A lysine projected from a loop of the target, a cyclase from a Verrucomicrobiota bacterium, with an aspartate on one side and a proline on the other. It offered an antibody both a charged tip and a hydrocarbon stem, close to a nonpolar patch of helix and strand residues. All structures and binding effects described here were computed, and none was measured.

Target sequence: MTHLAAALKQRQKGDQSIMYILIRHKVTDFAKWKSVYHEHLPARQKAGLKEVHLLRNTENPNEVILLFSVEDLDKAQAFAASDDLRQAMQRAGVSDKPDVYFLE

Starting antibody Fv: VH: QVQLQQSGPRLVRPSQTLSLTCAISGDPSKNRIYFWSWIRQSPSRGLEWLGRTLNVSPEENKYAVSVESRITVNPDTSRNQFTLQLNSVTPEDTALYYCARGEYLFYYSDPFDYWGQGTLVTVSS VL: QSALTQPASVSGSPGQSITISCTGTSSDVGFGGQYHWYQQHPDKAPKVLLYEVSKRASGVSSRFSGSKSGNTASLTISGLQAEDQADYHCQSTDSDGNEVFGGGTKLTVL

Predicted starting complex, target first:
Amino acid sequence: MTHLAAALKQRQKGDQSIMYILIRHKVTDFAKWKSVYHEHLPARQKAGLKEVHLLRNTENPNEVILLFSVEDLDKAQAFAASDDLRQAMQRAGVSDKPDVYFLE
Amino acid sequence: QVQLQQSGPRLVRPSQTLSLTCAISGDPSKNRIYFWSWIRQSPSRGLEWLGRTLNVSPEENKYAVSVESRITVNPDTSRNQFTLQLNSVTPEDTALYYCARGEYLFYYSDPFDYWGQGTLVTVSS
Amino acid sequence: QSALTQPASVSGSPGQSITISCTGTSSDVGFGGQYHWYQQHPDKAPKVLLYEVSKRASGVSSRFSGSKSGNTASLTISGLQAEDQADYHCQSTDSDGNEVFGGGTKLTVL
Repeated sequence: MTHLAAALKQRQKGDQSIMYILIRHKVTDFAKWKSVYHEHLPARQKAGLKEVHLLRNTENPNEVILLFSVEDLDKAQAFAASDDLRQAMQRAGVSDKPDVYFLE
Repeated sequence: QVQLQQSGPRLVRPSQTLSLTCAISGDPSKNRIYFWSWIRQSPSRGLEWLGRTLNVSPEENKYAVSVESRITVNPDTSRNQFTLQLNSVTPEDTALYYCARGEYLFYYSDPFDYWGQGTLVTVSS
Repeated sequence: QSALTQPASVSGSPGQSITISCTGTSSDVGFGGQYHWYQQHPDKAPKVLLYEVSKRASGVSSRFSGSKSGNTASLTISGLQAEDQADYHCQSTDSDGNEVFGGGTKLTVL
């Protein structure tokens, strides 16, 4: 079991595919959210996430859509699960459950 | 199919450590973030979440304030299991203990979709 | 005291509709305001009934519905049947990221 788990993990890391994450969520105030998003850049950089698009719904400017490229899926998942991100999203005024898609 | 199978002692003396194990069978989806929790149930408190570990960030373990000074939840990925340790137990820790899984999506926790069979633990002299 | 408030018991007759409430403070439900509901029959583990306020788990009858107003979620069971007799639990995630359950509601079908 231990040797098989380690082998599978090594093989998964050897697959150097580029992936993307698409996120949609609503915020209470875009200007407030954008300020927190800007300040949180170092955490995203450490996670290997690069902004491809930051978009707003024209019919609801407080609905934000983000497309990130993913350099390292393990780091991106750890970031997505982090308490640092949870606190940042609360501070930023994220107001609904995000839709999140992992894409290739 | 994911299944959670619990094991551990059913009687613990006051001041000792309660230790339970939850064995996981079945393969979770590769690109998903799961949290693995311990939840207990008693007539006086109903269901009470105790703490969790995440499959991708065990350093981000989280514990309920009521037990945080006494609890550890440890993953053991080599044995596909996770454990509960609750130190310095009193009779008020008598409860039916469950392990459970949920999916974690950013700061939202999905519902607990798989539960263990439950272990009734009695704390008495 | 981090618990959601539910009535301790509710009763109804077969064919009737009943509603179970679940109320938290704003800190009890975080910014997302998401509630989940579990059904628990005697000697069984809880089972997901509704998630994200109003979405039904796989295999759950459309007789079960959910809604939310402010910090109060409601579970409604229409066309009450004998097998609906069970305990019902609500759950949210608080502003600190802790999972929070209600005290549970025993539903009796008369």

Numbering runs sequentially along each chain; antibody residues are marked heavy or light, and unmarked residues belong to the target. At the start, the third heavy-chain binding loop, CDR-H3, lay across the nonpolar patch and Lys97, while the light chain met Arg86, Gln90 and Lys97. Each variant was built from and compared with the incumbent, the best design so far.

At first look, leucine in place of heavy Phe106 seemed neutral for predicted binding. The phenylalanine had rested against Ile23, Ala80, Leu85 and Val100. Leucine kept Ala80 and Val100 and traded the others for Met89 and Pro98, suggesting that this patch accepted a nonpolar side chain without a ring. The starting design remained the incumbent.

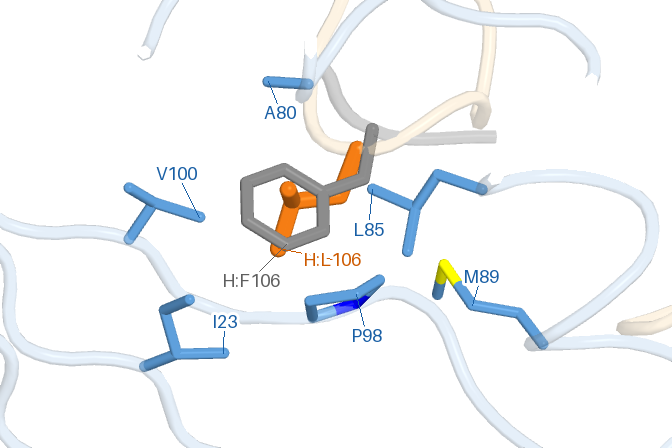
Leucine in place of heavy Phe106 near Ile23, Ala80 and Val100, with the old side chain gray, the new one orange and target residues blue. Dashes in these pictures mark polar contacts in a single prediction; the discussion ignores those that don't recur across predictions.

When tyrosine in place of heavy Phe106, phenylalanine in place of heavy Tyr108 and threonine in place of heavy Asp110 were introduced, predicted binding weakened. Heavy Tyr106 lost Ile23 and Leu85. Heavy Phe108 still covered Asp96, Lys97 and Pro98 but, lacking a hydroxyl, gave up the hydrogen bonds to that loop's backbone. The threonine could not keep the salt bridge to Lys97. Any of these losses might have been responsible.

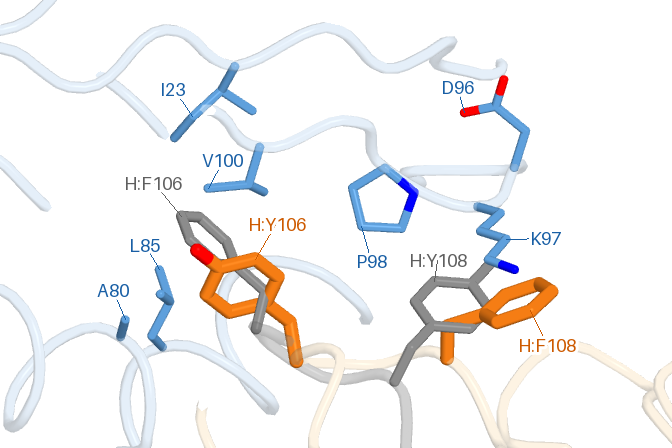
Tyrosine in place of heavy Phe106 and phenylalanine in place of heavy Tyr108, with Ile23, Leu85, Asp96 and Lys97.

With lysine in place of heavy Arg32 and isoleucine in place of light Ser95, the antibody was predicted to grip the target about as well as before. Either heavy residue merely brushed Gln77. Although the pose shifted, light position 95 kept its hydrogen bond to Arg86, which came from the backbone and so needed no serine. Neither mutation was retained.

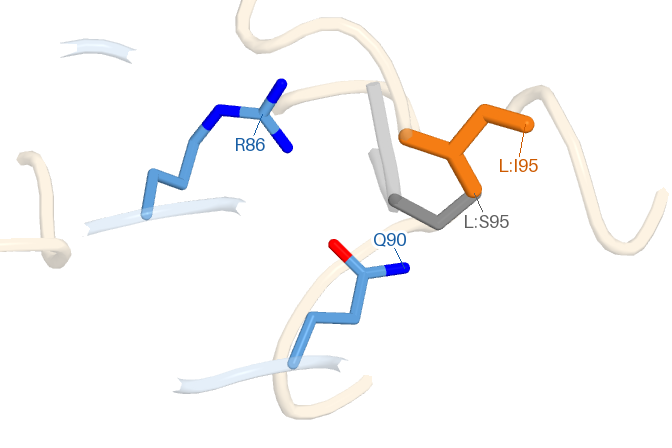
Isoleucine in place of light Ser95, with Arg86 and Gln90.

The modelled complex bearing arginine in place of heavy Lys30 and alanine in place of heavy Glu60 was about as tight as the incumbent's. The arginine lost a faint contact with Gln77, and the alanine gave up Ser82 and a hydrogen bond to the Asp83 backbone. A shift brought heavy Asn31 onto Phe102 and heavy Ser57 onto Ala78, perhaps compensating. The incumbent stood.

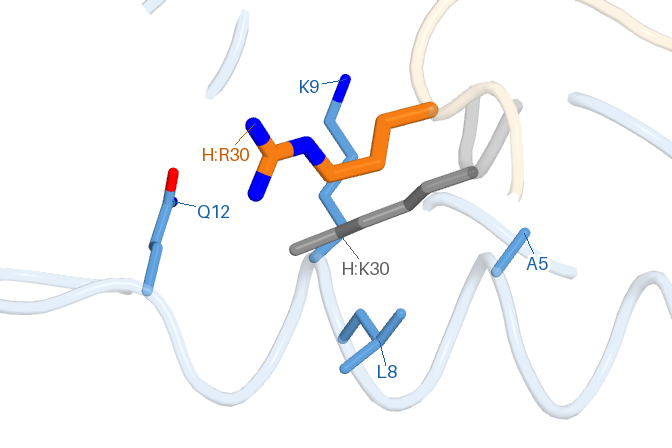
Arginine in place of heavy Lys30, with Ala5, Leu8, Lys9 and Gln12.

Proline in place of heavy Tyr104, tyrosine in place of heavy Phe106 and methionine in place of heavy Tyr107 seemed to hurt predicted binding severely. The proline left Ala81, the new tyrosine left Ile23 and Leu85, and the methionine missed Pro98 as the pose moved. Proline also restricts the backbone and may have distorted CDR-H3, though its share could not be separated. The variant was discarded.

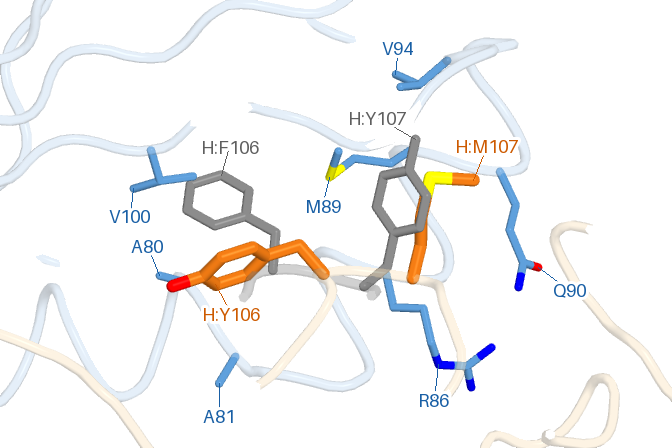
Tyrosine in place of heavy Phe106 and methionine in place of heavy Tyr107, with Ala80, Met89, Val94 and Val100.

When aspartate in place of heavy Tyr107 and histidine in place of heavy Tyr108 entered the incumbent, computed binding weakened. The aspartate gained a hydrogen bond to Gln90 but abandoned Met89, Val94 and Pro98, a nonpolar surface ill suited to a carboxylate. In the altered pose, histidine still touched Lys97 and Pro98 but made no hydrogen bond to the loop's backbone. Both tyrosines stayed.

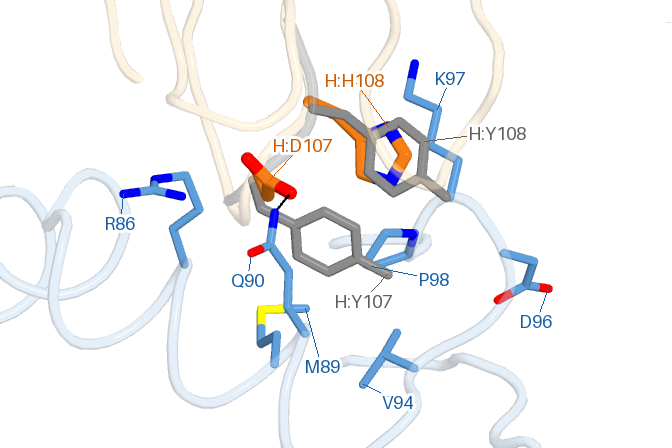
Aspartate in place of heavy Tyr107 and histidine in place of heavy Tyr108, with Met89, Gln90, Lys97 and Pro98.

With asparagine in place of heavy Glu60, the predicted grip was about the same. The glutamate had leaned on Ser82 and hydrogen-bonded to the Asp83 backbone; asparagine bonded to the Ala78 backbone instead, while heavy Phe106 slipped off Leu85. A negative charge here therefore appeared dispensable, but removing it did not displace the incumbent.

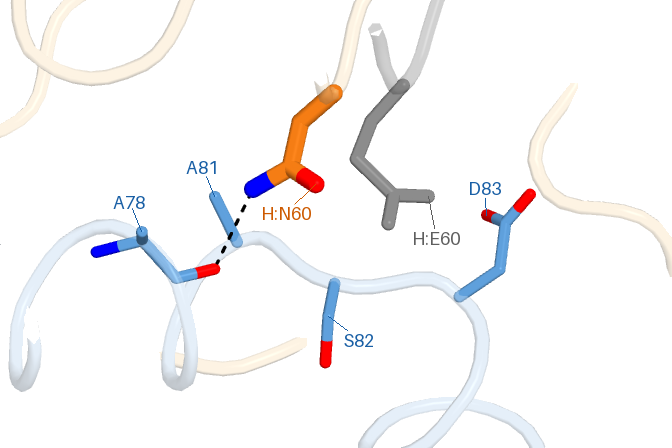
Asparagine in place of heavy Glu60, with Ala78, Ala81, Ser82 and Asp83.

The complex bearing glutamine in place of heavy Tyr108 and tyrosine in place of light Glu52 was predicted to be looser. Glutamine retained only the contact with Lys97. Light Tyr52 also lay against that lysine but could not pair with its charge, and the salt bridge from heavy Asp110 vanished too. Packing and charge pairing had thus suffered together, and the variant was set aside.

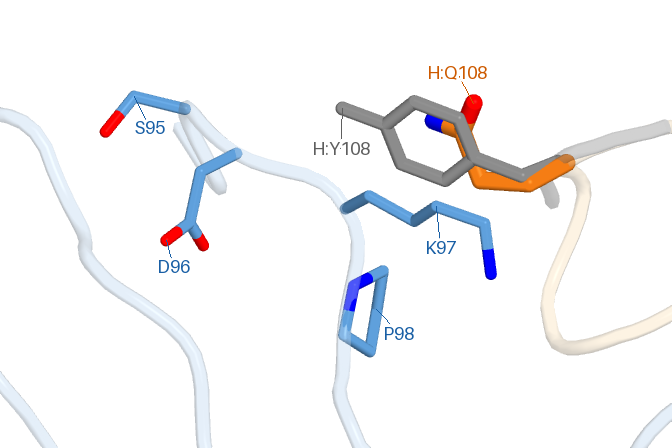
Glutamine in place of heavy Tyr108, with Ser95, Asp96, Lys97 and Pro98.

Glycine in place of heavy Arg32 seemed neutral in the prediction. Both residues only grazed Gln77. Removing an entire side chain at no evident cost suggested that the arginine contributed little in this pose. The incumbent was unchanged.

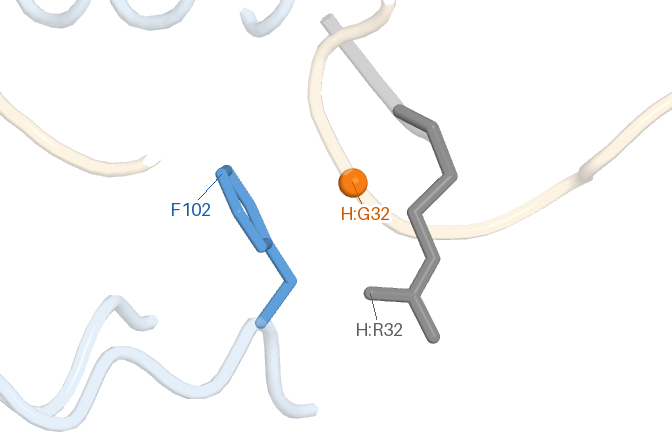
Glycine in place of heavy Arg32, with Phe102.

When lysine in place of heavy Tyr108 was introduced alone, predicted binding weakened greatly. Contact with Lys97 survived, but the packing against Asp96 and Pro98 disappeared along with the hydrogen bonds to the backbone. This rejected mutation isolated the position's importance. A narrow, flexible chain probably covered the loop less well than a ring, and its positive charge may have been unwelcome beside Lys97.

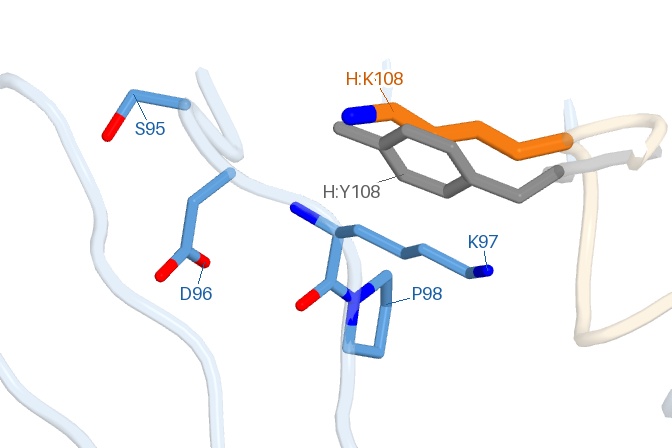
Lysine in place of heavy Tyr108, with Asp96, Lys97 and Pro98.

With leucine in place of heavy Tyr108 and arginine in place of heavy Asp110, the antibody was expected to grip less well. Leucine kept Lys97 and Pro98 but lost Asp96 and the hydrogen bonds, while arginine put a like charge near Lys97 where a salt bridge had been. The pose also moved. Either mutation could have contributed, and neither was kept.

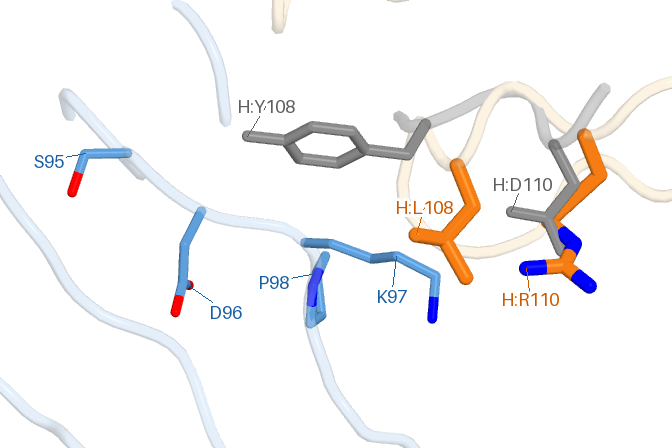
Leucine in place of heavy Tyr108 and arginine in place of heavy Asp110, with Asp96, Lys97 and Pro98.

The modelled complex bearing phenylalanine in place of heavy Leu105, threonine in place of light Ser95 and glutamate in place of light Asp96 was likely no tighter or looser than before. Heavy position 105 exchanged Val100 for Lys97 and Pro98. Both light residues still held Arg86 through their backbones, which plausibly explained their tolerance. The starting design again remained the incumbent.

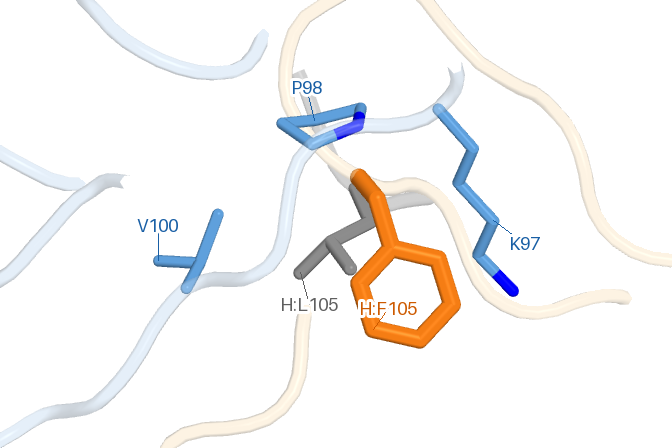
Phenylalanine in place of heavy Leu105, with Lys97, Pro98 and Val100.

Glutamine in place of heavy Tyr104, valine in place of light Phe31 and serine in place of light Gly97 appeared to hurt computed binding. The serine added a hydrogen bond to Arg86, but the glutamine lost Ala81 and the valine scarcely reached Gln90. As the pose shifted, heavy Tyr107 also left Val94. The new bond apparently did not repay the lost packing, and the variant was dropped.

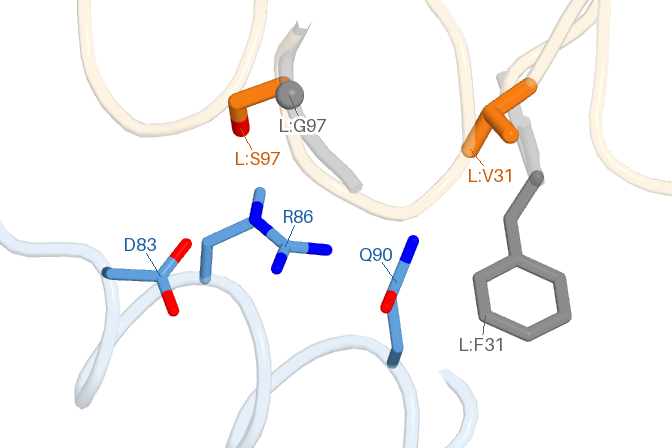
Valine in place of light Phe31 and serine in place of light Gly97, with Asp83, Arg86 and Gln90 and the old binder laid onto the new pose.

When tyrosine in place of heavy Asn31 was introduced, predicted binding improved. The asparagine had only skimmed Leu73, Gln77 and Phe102. Tyrosine settled against Met19, Leu73 and Phe102, and its backbone hydrogen-bonded to Gln77, so the larger ring seemed to engage a nonpolar surface that had been little used. The pose adjusted, adding a bond from the heavy Lys30 backbone to Gln77 and bringing heavy Arg32 onto Phe102 and heavy Ser57 onto Ala78. This variant became the incumbent.

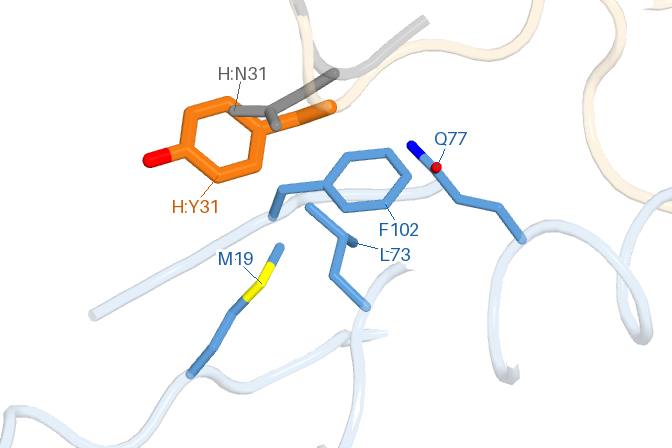
Tyrosine in place of heavy Asn31, with Met19, Leu73, Gln77 and Phe102.

With isoleucine in place of heavy Leu105, leucine in place of heavy Phe106 and tryptophan in place of heavy Tyr108, the antibody was predicted to grip better. In the incumbent's new pose, heavy Tyr108 had rested only on Lys97 and Pro98; the broader tryptophan reached Asp96 as well. Heavy Leu106 traded Leu85 for Pro98, heavy Ile105 made only glancing contacts, and heavy Tyr107 gained His25. Tryptophan was a plausible contributor, but no variant isolated it. All three mutations were carried forward.

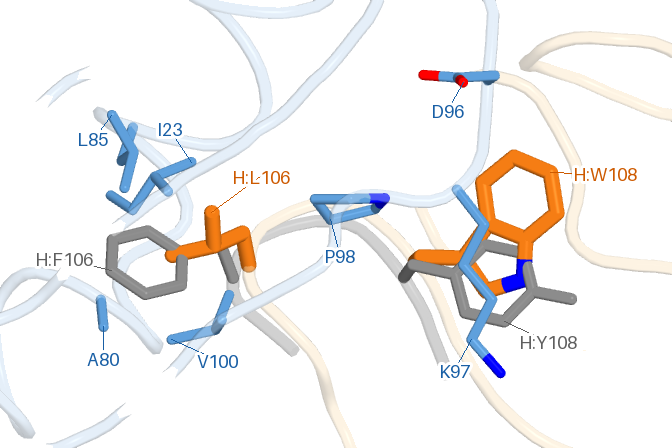
Leucine in place of heavy Phe106 and tryptophan in place of heavy Tyr108, with Ile23, Asp96, Lys97, Pro98 and Val100.

The complex bearing glutamate in place of heavy Trp108, methionine in place of light Phe31 and tryptophan in place of light Gly97 was predicted to be far looser. Glutamate touched Lys97 without forming a salt bridge and lost Asp96 and Pro98. The methionine lost Val94, while light Trp97 gained packing against Arg86. The effects were entangled, but they fitted the idea that heavy position 108 needed breadth more than charge. The incumbent stood.

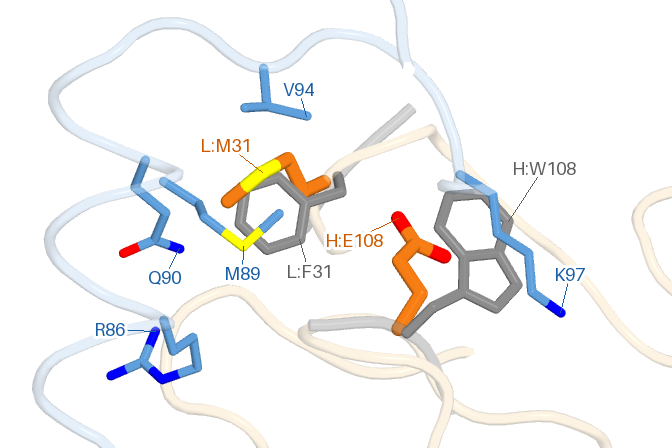
Methionine in place of light Phe31 and glutamate in place of heavy Trp108, with Gln90, Val94 and Lys97 and the old binder laid onto the new pose.

Tyrosine in place of heavy Asp110 and tyrosine in place of light Asn98 seemed to help predicted binding. Neither tyrosine made steady contact with the target, the aspartate's salt bridge to Lys97 was lost, and light Lys55 drew near that like charge. Elsewhere heavy Phe35 gained Ala81 and heavy Val56 gained Asp74, but other contacts lapsed, including that of heavy Tyr107 with Arg86. The contacts did not clearly explain the gain. Both mutations joined the incumbent.

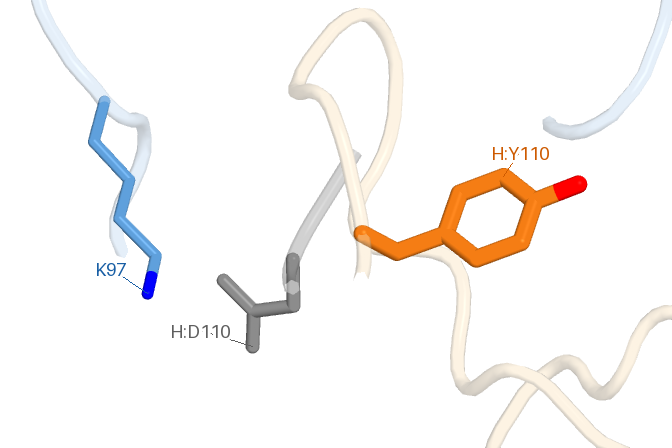
Tyrosine in place of heavy Asp110, with Lys97.

When arginine in place of heavy Lys30 and leucine in place of heavy Pro58 were introduced, predicted binding was essentially unchanged. Heavy position 30 kept its backbone hydrogen bond to Gln77, and heavy position 58 had no steady contact before or after. Heavy Tyr107 regained Arg86 without evident benefit, and the mutations were not adopted.

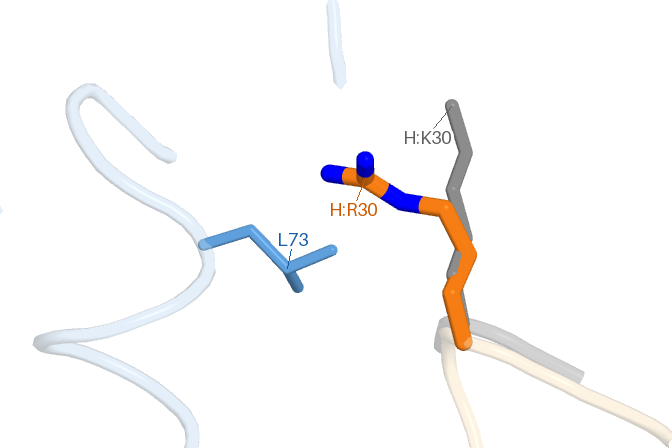
Arginine in place of heavy Lys30, with Leu73.

The best design thus carried heavy Tyr31, Ile105, Leu106, Trp108 and Tyr110, together with light Tyr98. It was predicted to bind far better than the starting antibody, and its interface was modelled with confidence.

Final sequence: VH: QVQLQQSGPRLVRPSQTLSLTCAISGDPSKYRIYFWSWIRQSPSRGLEWLGRTLNVSPEENKYAVSVESRITVNPDTSRNQFTLQLNSVTPEDTALYYCARGEYILYWSYPFDYWGQGTLVTVSS VL: QSALTQPASVSGSPGQSITISCTGTSSDVGFGGQYHWYQQHPDKAPKVLLYEVSKRASGVSSRFSGSKSGNTASLTISGLQAEDQADYHCQSTDSDGYEVFGGGTKLTVL

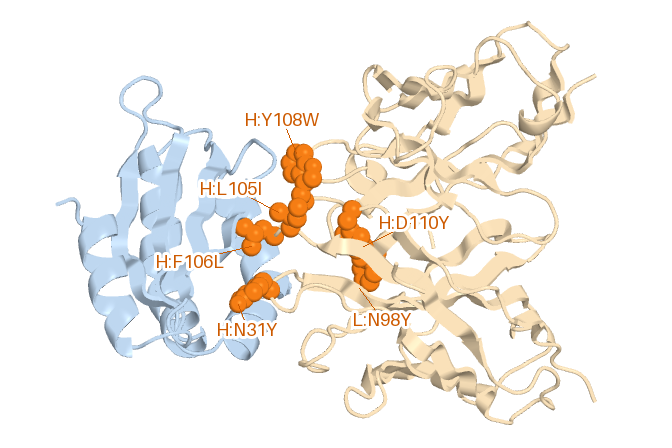
The whole final complex, with the target pale blue, the binder pale orange and side chains that differ from the start as orange spheres.

The predictions favored broad coverage of this target's nonpolar surfaces. Heavy position 108 did best with a large aromatic, tyrosine or tryptophan, across Asp96, Lys97 and Pro98, and tyrosine at heavy position 31, against Met19, Leu73 and Phe102, gave the only gain traceable to one mutation. Heavy position 106 accepted leucine or phenylalanine against Ala80 and Val100. Heavy Tyr104, heavy Tyr107 and light Phe31 appeared worth keeping, although they were only changed alongside other residues. Light Glu52 retained its salt bridge to Lys97, whereas that from heavy Asp110 was ultimately expendable. Backbone contacts from heavy position 30 and light positions 95 and 96 tolerated the side chains tried.

The predictions argued most strongly against lysine at heavy position 108. Combinations with glutamate or other side chains smaller than tyrosine there were also disfavored, as were those with tyrosine at heavy position 106 or without the rings at heavy positions 104 and 107.